The target is a sigma-70 family RNA polymerase sigma factor from Hyphomicrobiales, possibly a single domain of it: MTSDEIELKTLMLASQRGDAASHGALLAKLAPRLRGYYKRRLIGAGRSAEEAEDLVQESLLAVHLKRHTYDPGALFTPWLHAVARYKLIDYLRANKMSRMNVPIDDRNDLMAADDHSSTESTHDMAKLLGRLPRKTRQAIEAVKLEGNSVAETAARYGMSESNVKISVHRGLQALASFIRRDRDA

The starting design is a 63-residue minibinder: MVEMARRDKSKIIYYLSFIRILSRAIREAEEDGDEDYAEYLRAKRRSYYKMLEDVVMQDLANS

In silico complex, binder last:
């Protein structure tokens, strides 16, 4: 049981008993976590991360209205995840996006602070880029993923600026080809 | 180019994660002999491959 689980559950139980200060503190702590959760899934569904704010507000309202459905004998973060997941499903359906066309990530990562640093996500990116020749991979990593300029990248790797641009262009073409082949296989 | 890199990296990470999760679920469905479910999951995985390709092609068009 994580320290976040203990803290949030304690606030939820106090909220169920009618402690308004604990209820307010709970919602304040949930808002940034729900925002991160929704941004990651909205981006995964091909939508703008800015759409998360409506979902956050609707989820906080749902937590308030449904707080008495929470079983004090159970873990809080799985209950919260169910609430957030249902709100996301309803949101995507209302925006005419079929649930069957876009799988929802079932991970309960509401406690995650940074969705870009997970070990599995780092491994996934490395596997995709590892299919590229080394110099091509280095150029893409520096320019596209780390945000370095062409000039900075050229200086860093002892390449001409022209060769950096060519490497990025060819690398993106190669990545697109790998992705198409994997899709069609 | 700098400002676009962080947003595109996030999309790529999520699409790759969904592809991995679906690939595991497809293998499990195949092992269970549930071919209708496996094909349903393959269709979902193809849509994530398409979204991933589109992000890469957008970067290519902007470069």
């Amino acid at each position: 049981m994580t320290s976040d689980e203990i803290e949030l559950k304690t606030l939820m139980l106090a909220s169920q008993r009618g402690d308004a200060a604990s209820h307010g503190a709970l919602l304040a702590k949930l808002a940034p976590r729900l925002r991160g959760y929704y941004k990651r899934r909205l981006i995964g569904a091909g939508r703008s991360a800015e759409e998360a704010e409506d979902l956050v507000q609707e989820s906080l309202l749902a937590v308030h209205l449904k707080r008495h459905t929470y079983d004090p004998g159970a873990l809080f973060t799985p209950w919260l995840h169910a609430v957030a997941r249902y709100k996301l499903i309803d949101y995507l359906r209302a925006n005419k996006m079929s649930r069957m066309n876009v799988p929802i990530d079932d991970r309960n990562d509401l406690m995650a602070a940074d969705d870009h640093s997970s070990t599995e996500s780092t491994h996934d990116m490395a596997k995709l880029l590892g299919r590229l020749p080394r110099k091509t991979r280095q150029a893409i990593e520096a320019v596209k993923l780390e945000g370095n300029s062409v000039a900075e990248t050229a200086a860093r790797y002892g390449m001409s600026e022209s060769n950096v641009k060519i490497s990025v262009h060819r690398g993106l073409q190669a990545l697109a080809s790998f992705i198409r082949r994997d899709r069609d296989a | 180019m700098v400002e676009m890199a962080r947003r595109d990296k996030s999309k790529i990470i999520y699409y790759l994660s969904f592809i991995r999760i679906l690939s595991r679920a497809i293998r499990e469905a195949e092992e269970d002999g549930d071919e209708d479910y496996a094909e349903y999951l393959r269709a979902k995985r193809r849509s994530y491959y398409k979204m991933l390709e589109d992000v890469v092609m957008q970067d290519l068009a902007n470069s």

All structures and outcomes described here come from a structure prediction model rather than from measurement, and real binding may differ.

The binder meets a largely helical site with two helices of its own. Helix 1 lies against target H116, E120, S121, D124, M125, L128 and L145, while helix 2 follows the target helix from H169 to R183. Each round is compared with the parent sequence, the best design up to that point. Residues belong to the binder unless labelled as the target's.

Round 1 tests K9E, reversing the charge of a helix 1 lysine that rests on target L145. Predicted binding is sharply reduced, and the model cannot place the variant reliably. Glutamate may cover the leucine less well, or be repelled by nearby target E146.

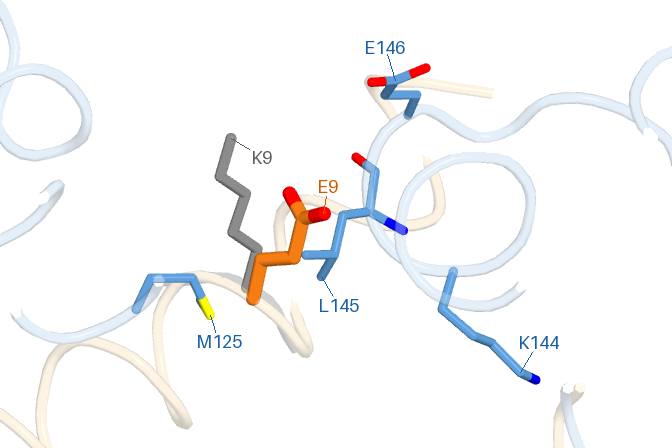
K9E, with the old side chain in gray, the new one in orange, and target M125, K144, L145 and E146 in blue. Dashes in these pictures mark polar contacts in a single prediction; a bond that most other predictions lack is treated as absent in the text.

Round 2, K9Y/Y14Q, replaces the same lysine along with a helix 1 tyrosine that has no stable target contact. Predicted binding is essentially unchanged, and the parent sequence stays. Y9 keeps target L145 and adds target M125 and K144, but the binder shifts and R46 leaves target R183, so gains and losses may cancel.

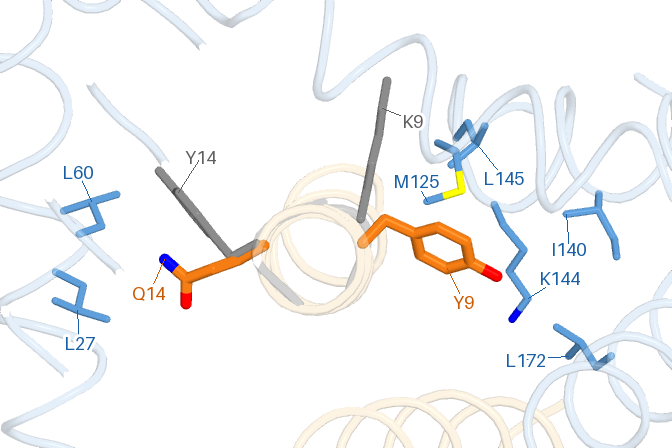
K9Y/Y14Q with target L27, L60, M125, I140, K144, L145 and L172.

Round 3 is R20K/V56W. R20 in helix 1 forms salt bridges with target E120 and D124, and V56 in helix 2 sits among target L172, A176 and I179. The pair is strongly disfavored by the calculation, and no dependable pose emerges. Tryptophan may be too bulky, or lysine may bridge the acids poorly; the effects cannot be separated.

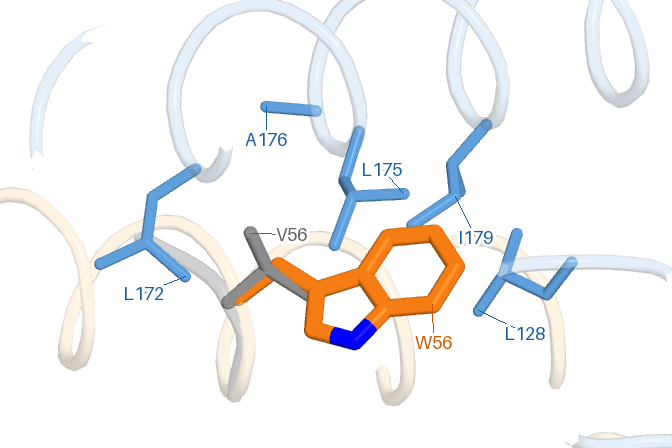
V56W with target L128, L172, L175, A176 and I179.

Round 4 makes Y40R/R46K in helix 2, where Y40 has no lasting contact and R46 leans on target R183. Computed binding holds level, and neither replacement is kept. In a shifted pose, K46 still meets target R183 and R40 finds no partner, suggesting that either long side chain serves at 46.

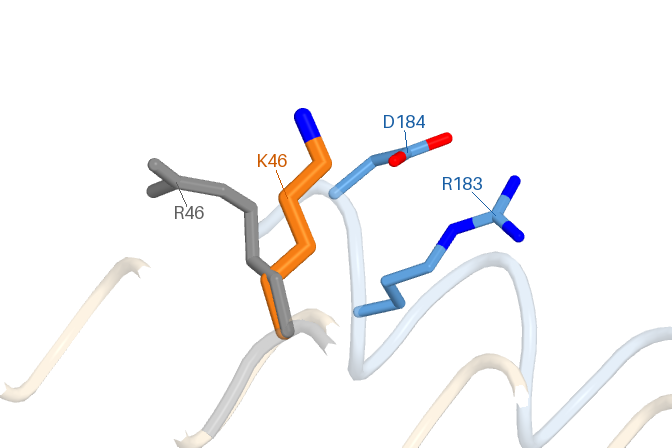
R46K beside target R183 and D184.

Round 5, Y49G/L52V, shortens two helix 2 residues: Y49 lies against target D182 and R183, and L52 against target I179. The variant comes out far behind in the prediction, with no trustworthy placement. Lost packing is a likely cause, and glycine may also loosen the helix.

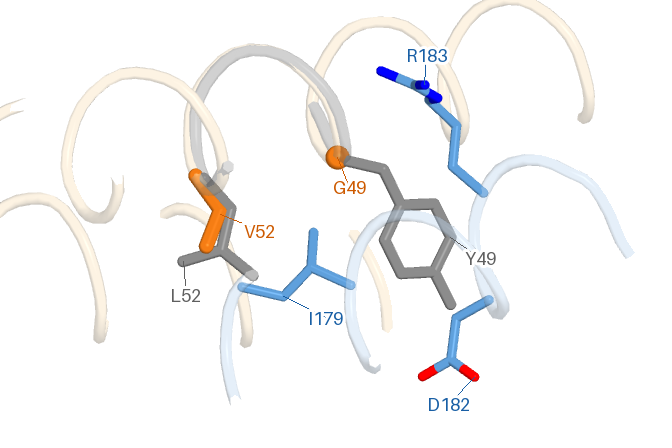
Y49G/L52V with target I179, D182 and R183.

Round 6 tests L16V/L60F. L16 in helix 1 touches target D124 and L128, while L60 in helix 2 touches target H169, L172 and Q173. Computed binding goes down steeply, and the pose becomes uncertain. Valine may fall short of its partners, phenylalanine may crowd its own, or both.

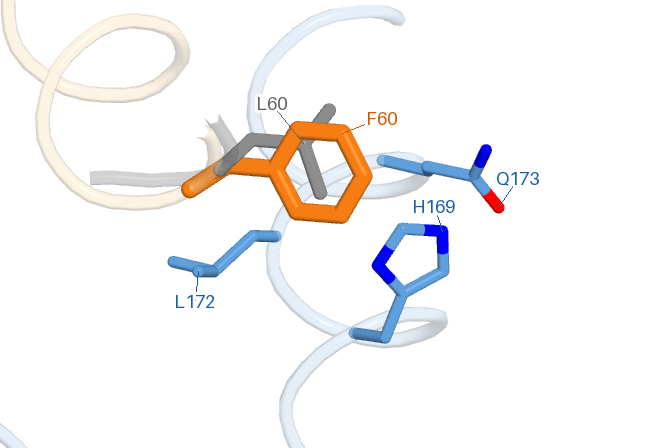
L60F with target H169, L172 and Q173.

Round 7, K50N, replaces a helix 2 lysine close to the similarly charged target R183. Predicted binding is improved, and this variant becomes the parent sequence. The binder takes a different pose, in which N50 hydrogen-bonds to target R183. Exchanging repulsion for a neutral hydrogen-bonding partner probably explains the gain.

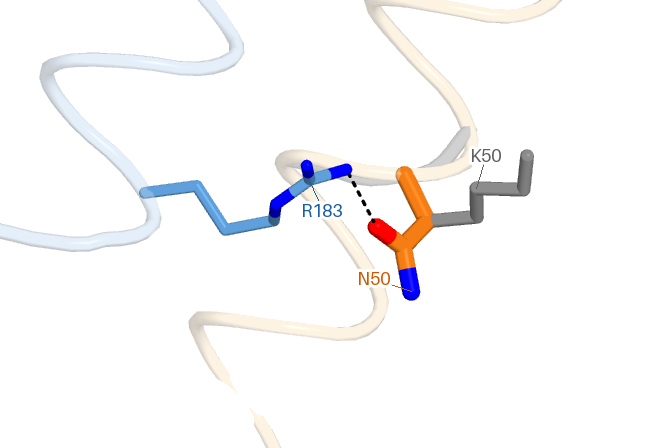
K50N beside target R183.

Round 8 is Y49K/N50E. Y49 now covers target I179, D182 and R183, and N50 holds its hydrogen bond. The variant is much less likely to bind, by the model, and has no reliable pose. Glutamate could in principle pair with target R183, so trading the ring at 49 for a positive charge is the more plausible cause, though neither replacement is tested alone.

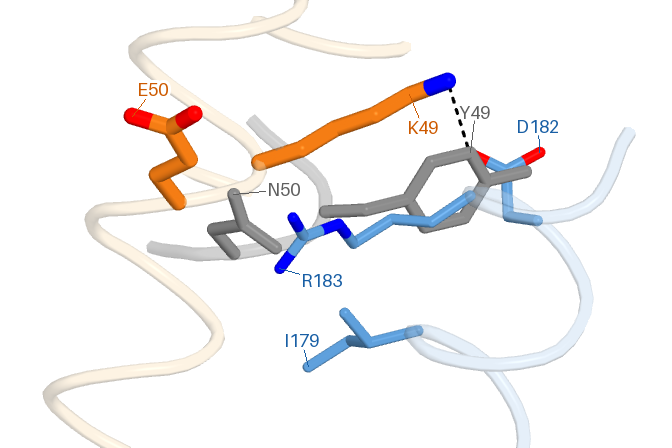
Y49K/N50E with target I179, D182 and R183.

Round 9 makes I12W/L16V in helix 1, where I12 contacts target M125 and L16 contacts target D124 and L128. Predicted binding is greatly reduced. In a different pose, W12 reaches target M125, I140, K144, L145, L172 and L175, while V16 exchanges target L128 for M125. The large ring may displace the helix despite its wider contacts, although L16V, shared with round 6, could also be responsible.

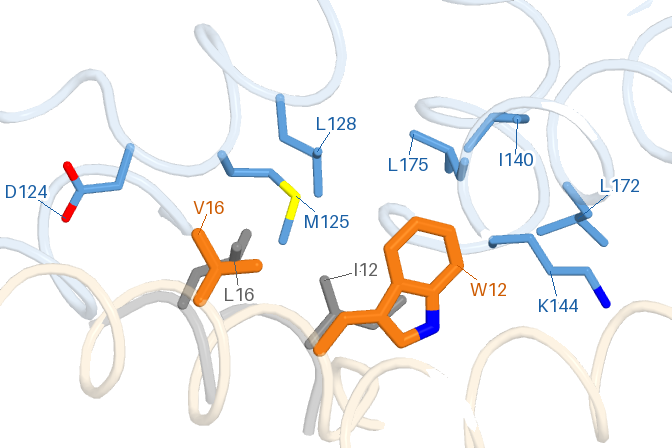
I12W/L16V with target D124, M125, L128, I140, K144, L172 and L175.

Round 10, F18R/R20N, replaces a helix 1 phenylalanine without a stable partner and the arginine that bridges target E120 and D124. The variant comes out behind in the prediction. R18 gains a salt bridge to target D109, but N20 offers only a hydrogen bond to target D124. The loss at 20 probably outweighs any gain at 18.

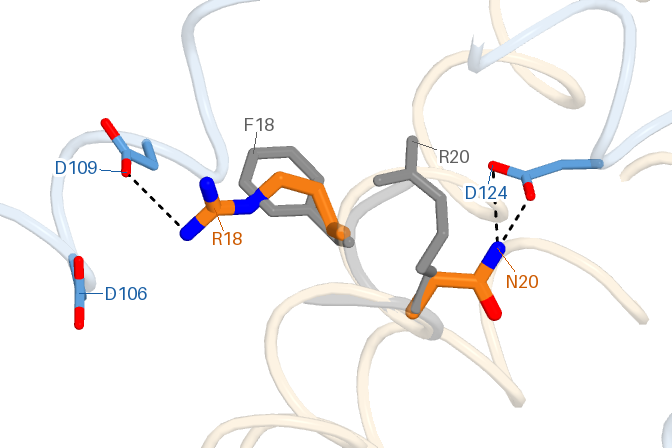
F18R/R20N with target D106, D109 and D124.

Round 11 tests F18R/A25L, at two helix 1 positions that make no persistent target contact. The pair is favored by the calculation and is carried forward. R18 forms salt bridges with target D106 and D109, and L25 has no partner. As the binder shifts, D32 and D34 pair with target R41, and A5 leaves target L145. The new charge pairs are the likeliest explanation, although A25L may contribute indirectly.

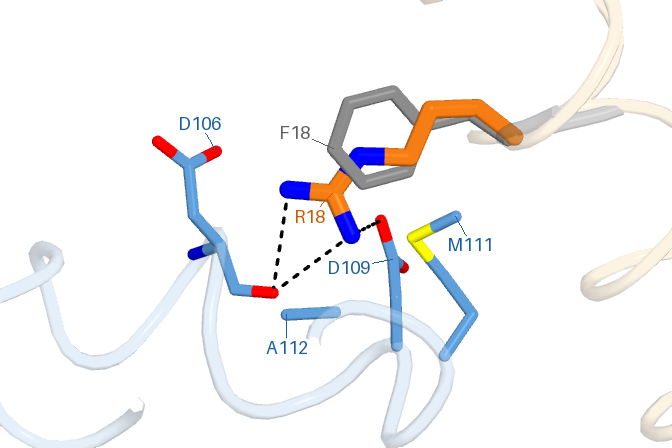
F18R with target D106, D109, M111 and A112.

Round 12, K44R, changes a helix 2 lysine that only grazes target D109. The variant ties with the parent sequence in the prediction and is not retained. R44 rests on target A45 and hydrogen-bonds to its backbone, but this contact apparently adds little.

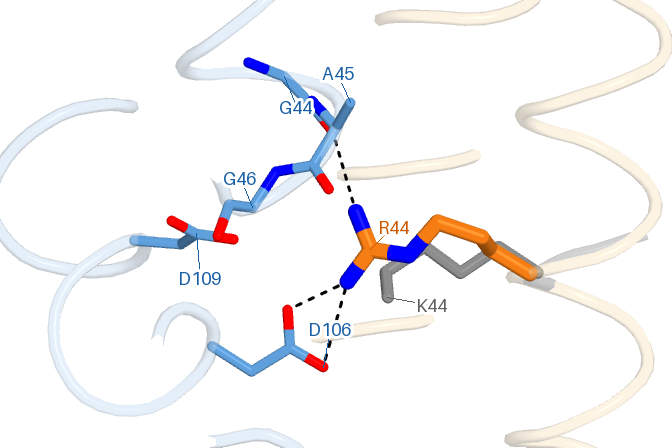
K44R with target G44, A45, G46, D106 and D109.

Round 13 is R18L/Y40T. R18 pairs with target D106 and D109, whereas Y40 remains unengaged. Computed binding goes down. Neither new residue holds a target contact, and the bridges from D32 and D34 to target R41 disappear as the pose shifts. This supports a role for the charge at 18, though Y40T is not excluded.

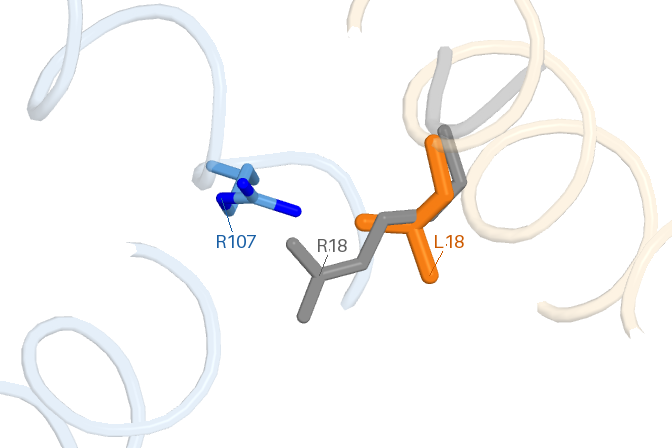
R18L shown with target R107.

Round 14, M4E/R20N, changes a helix 1 methionine with no regular contact and the arginine that now bridges target D115, E120 and D124. The pair is disfavored by the calculation. E4 finds no partner and N20 merely rests on target D124, while L16 picks up target M125. As in round 10, the missing salt bridges are the probable cause.

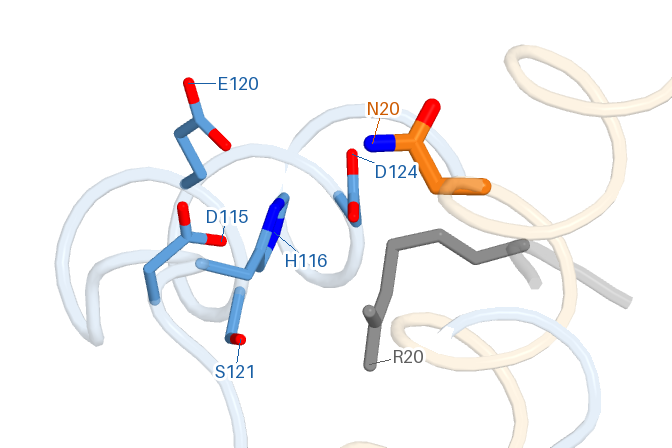
R20N with target D115, H116, E120, S121 and D124.

Round 15 makes the single replacement L16N, at the leucine lying against target D124 and L128. Predicted binding falls sharply, and the model finds no convincing arrangement. A short polar amide probably cannot supply the hydrophobic contact with target L128. The two L16V variants are consistent with a need for leucine's reach as well.

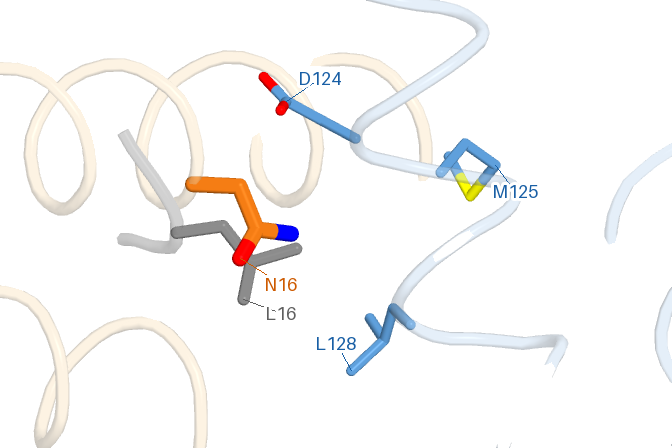
L16N with target D124, M125 and L128.

Round 16 tests L25T/Y48E. L25 has no stable contact, and Y48 in helix 2 only brushes target D106 and D109. Predicted binding is about the same, so the parent sequence stands. Neither new residue engages the target, but contacts move elsewhere: A5, E28 and D32 gain target L145, R41 and R40, respectively, while D34 and R46 lose salt bridges to target R41 and D184. These exchanges may roughly balance.

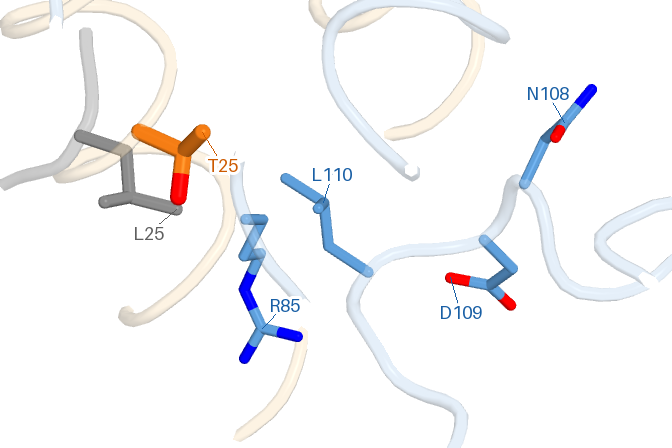
L25T with target R85, N108, D109 and L110.

Round 17, R20E/R24N, replaces two helix 1 arginines, the first paired with target D115, E120 and D124 and the second without a lasting partner. The variant is far less likely to bind, by the model. E20 loses the salt bridges and puts a negative charge against target D124. Repulsion would explain a larger drop than in either R20N variant, although R24N may add to it.

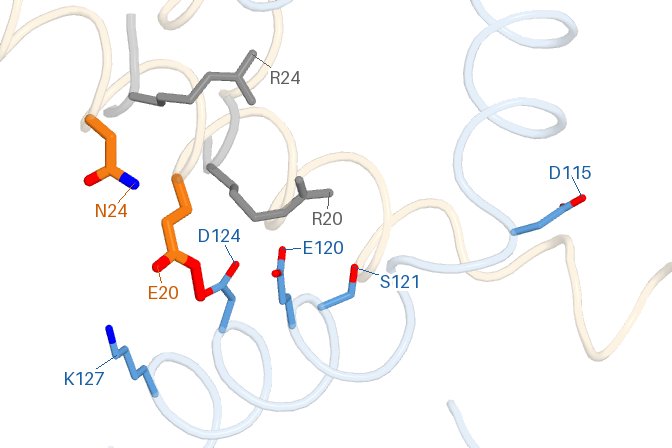
R20E/R24N with target D115, E120, S121, D124 and K127.

Round 18 is M1S/D59M. M1, at the start of the chain, has no steady partner, and D59 in helix 2 lies on target L172. Computed binding goes up markedly, and both replacements are kept. M59 contacts target L172 and K144, and its backbone hydrogen-bonds to the latter, while S1 just skims target G147. In the shifted pose, A5 meets target L145 and E146, Y37 meets target R85, and D32 loses target R41. Placing a nonpolar chain instead of a carboxylate against a leucine is the likely benefit, though D59M is not tested alone.

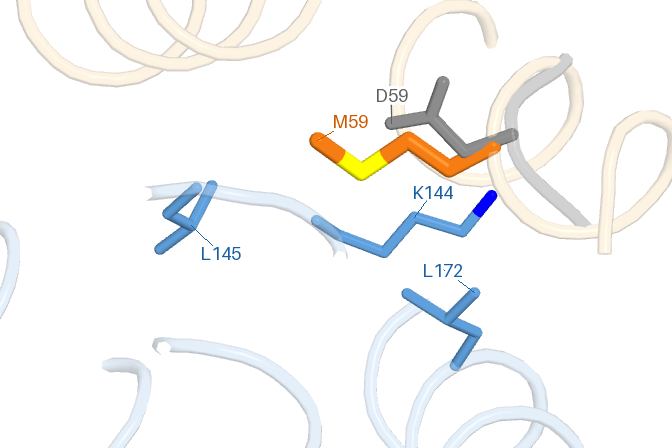
D59M with target K144, L145 and L172.

The best design overall has this sequence: SVEMARRDKSKIIYYLSRIRILSRLIREAEEDGDEDYAEYLRAKRRSYYNMLEDVVMQMLANS

It carries M1S/F18R/A25L/K50N/D59M, comes out far ahead of the starting design in the prediction, and has a confidently modelled interface.

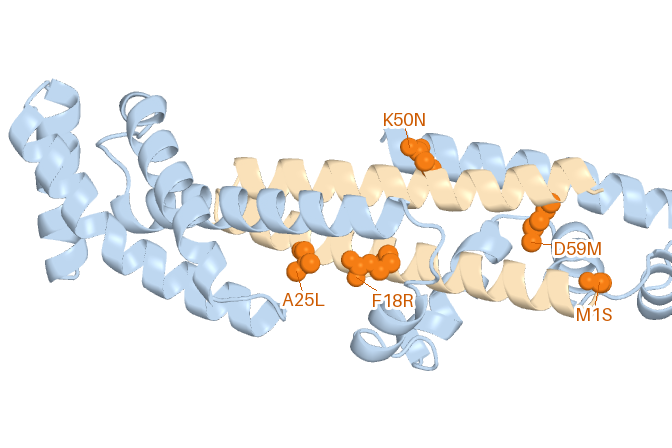
The whole final complex, with the target in pale blue, the binder in pale orange and the side chains that differ from the start as orange spheres.

Against this target, the predictions favor two helices with closely fitted nonpolar side chains, flanked by complementary charges. On helix 1, the clearest preferences are leucine at 16, against target L128, and arginine at 20, facing target E120 and D124. I12 and I13 cover target M125, and either lysine or tyrosine at 9 can lie on target L145. Arginine at 18 appears helpful near target D106 and D109, although those salt bridges are absent from the final modelled interface.

On helix 2, the predictions favor keeping Y49, L52, V56 and L60 along the target helix that bears L172, A176 and I179, though the evidence for each comes from paired replacements. They also favor a neutral hydrogen-bonding residue at 50, beside target R183, and probably a flexible nonpolar one at 59, between target K144 and L172. E53, which is never varied, pairs with target R180 and R183.

The changes to avoid, by the model, are an acid at 9 or 20, a short polar residue at 16 or 20, and lysine at 50. Variants that put large aromatics at 12, 56 or 60, valine at 16 or 52, or glycine or lysine at 49 are also disfavored, each alongside a second replacement. Added contacts alone do not ensure better predicted binding: the favored replacements suit their surroundings while leaving the central packing and the salt bridges of R20 in place.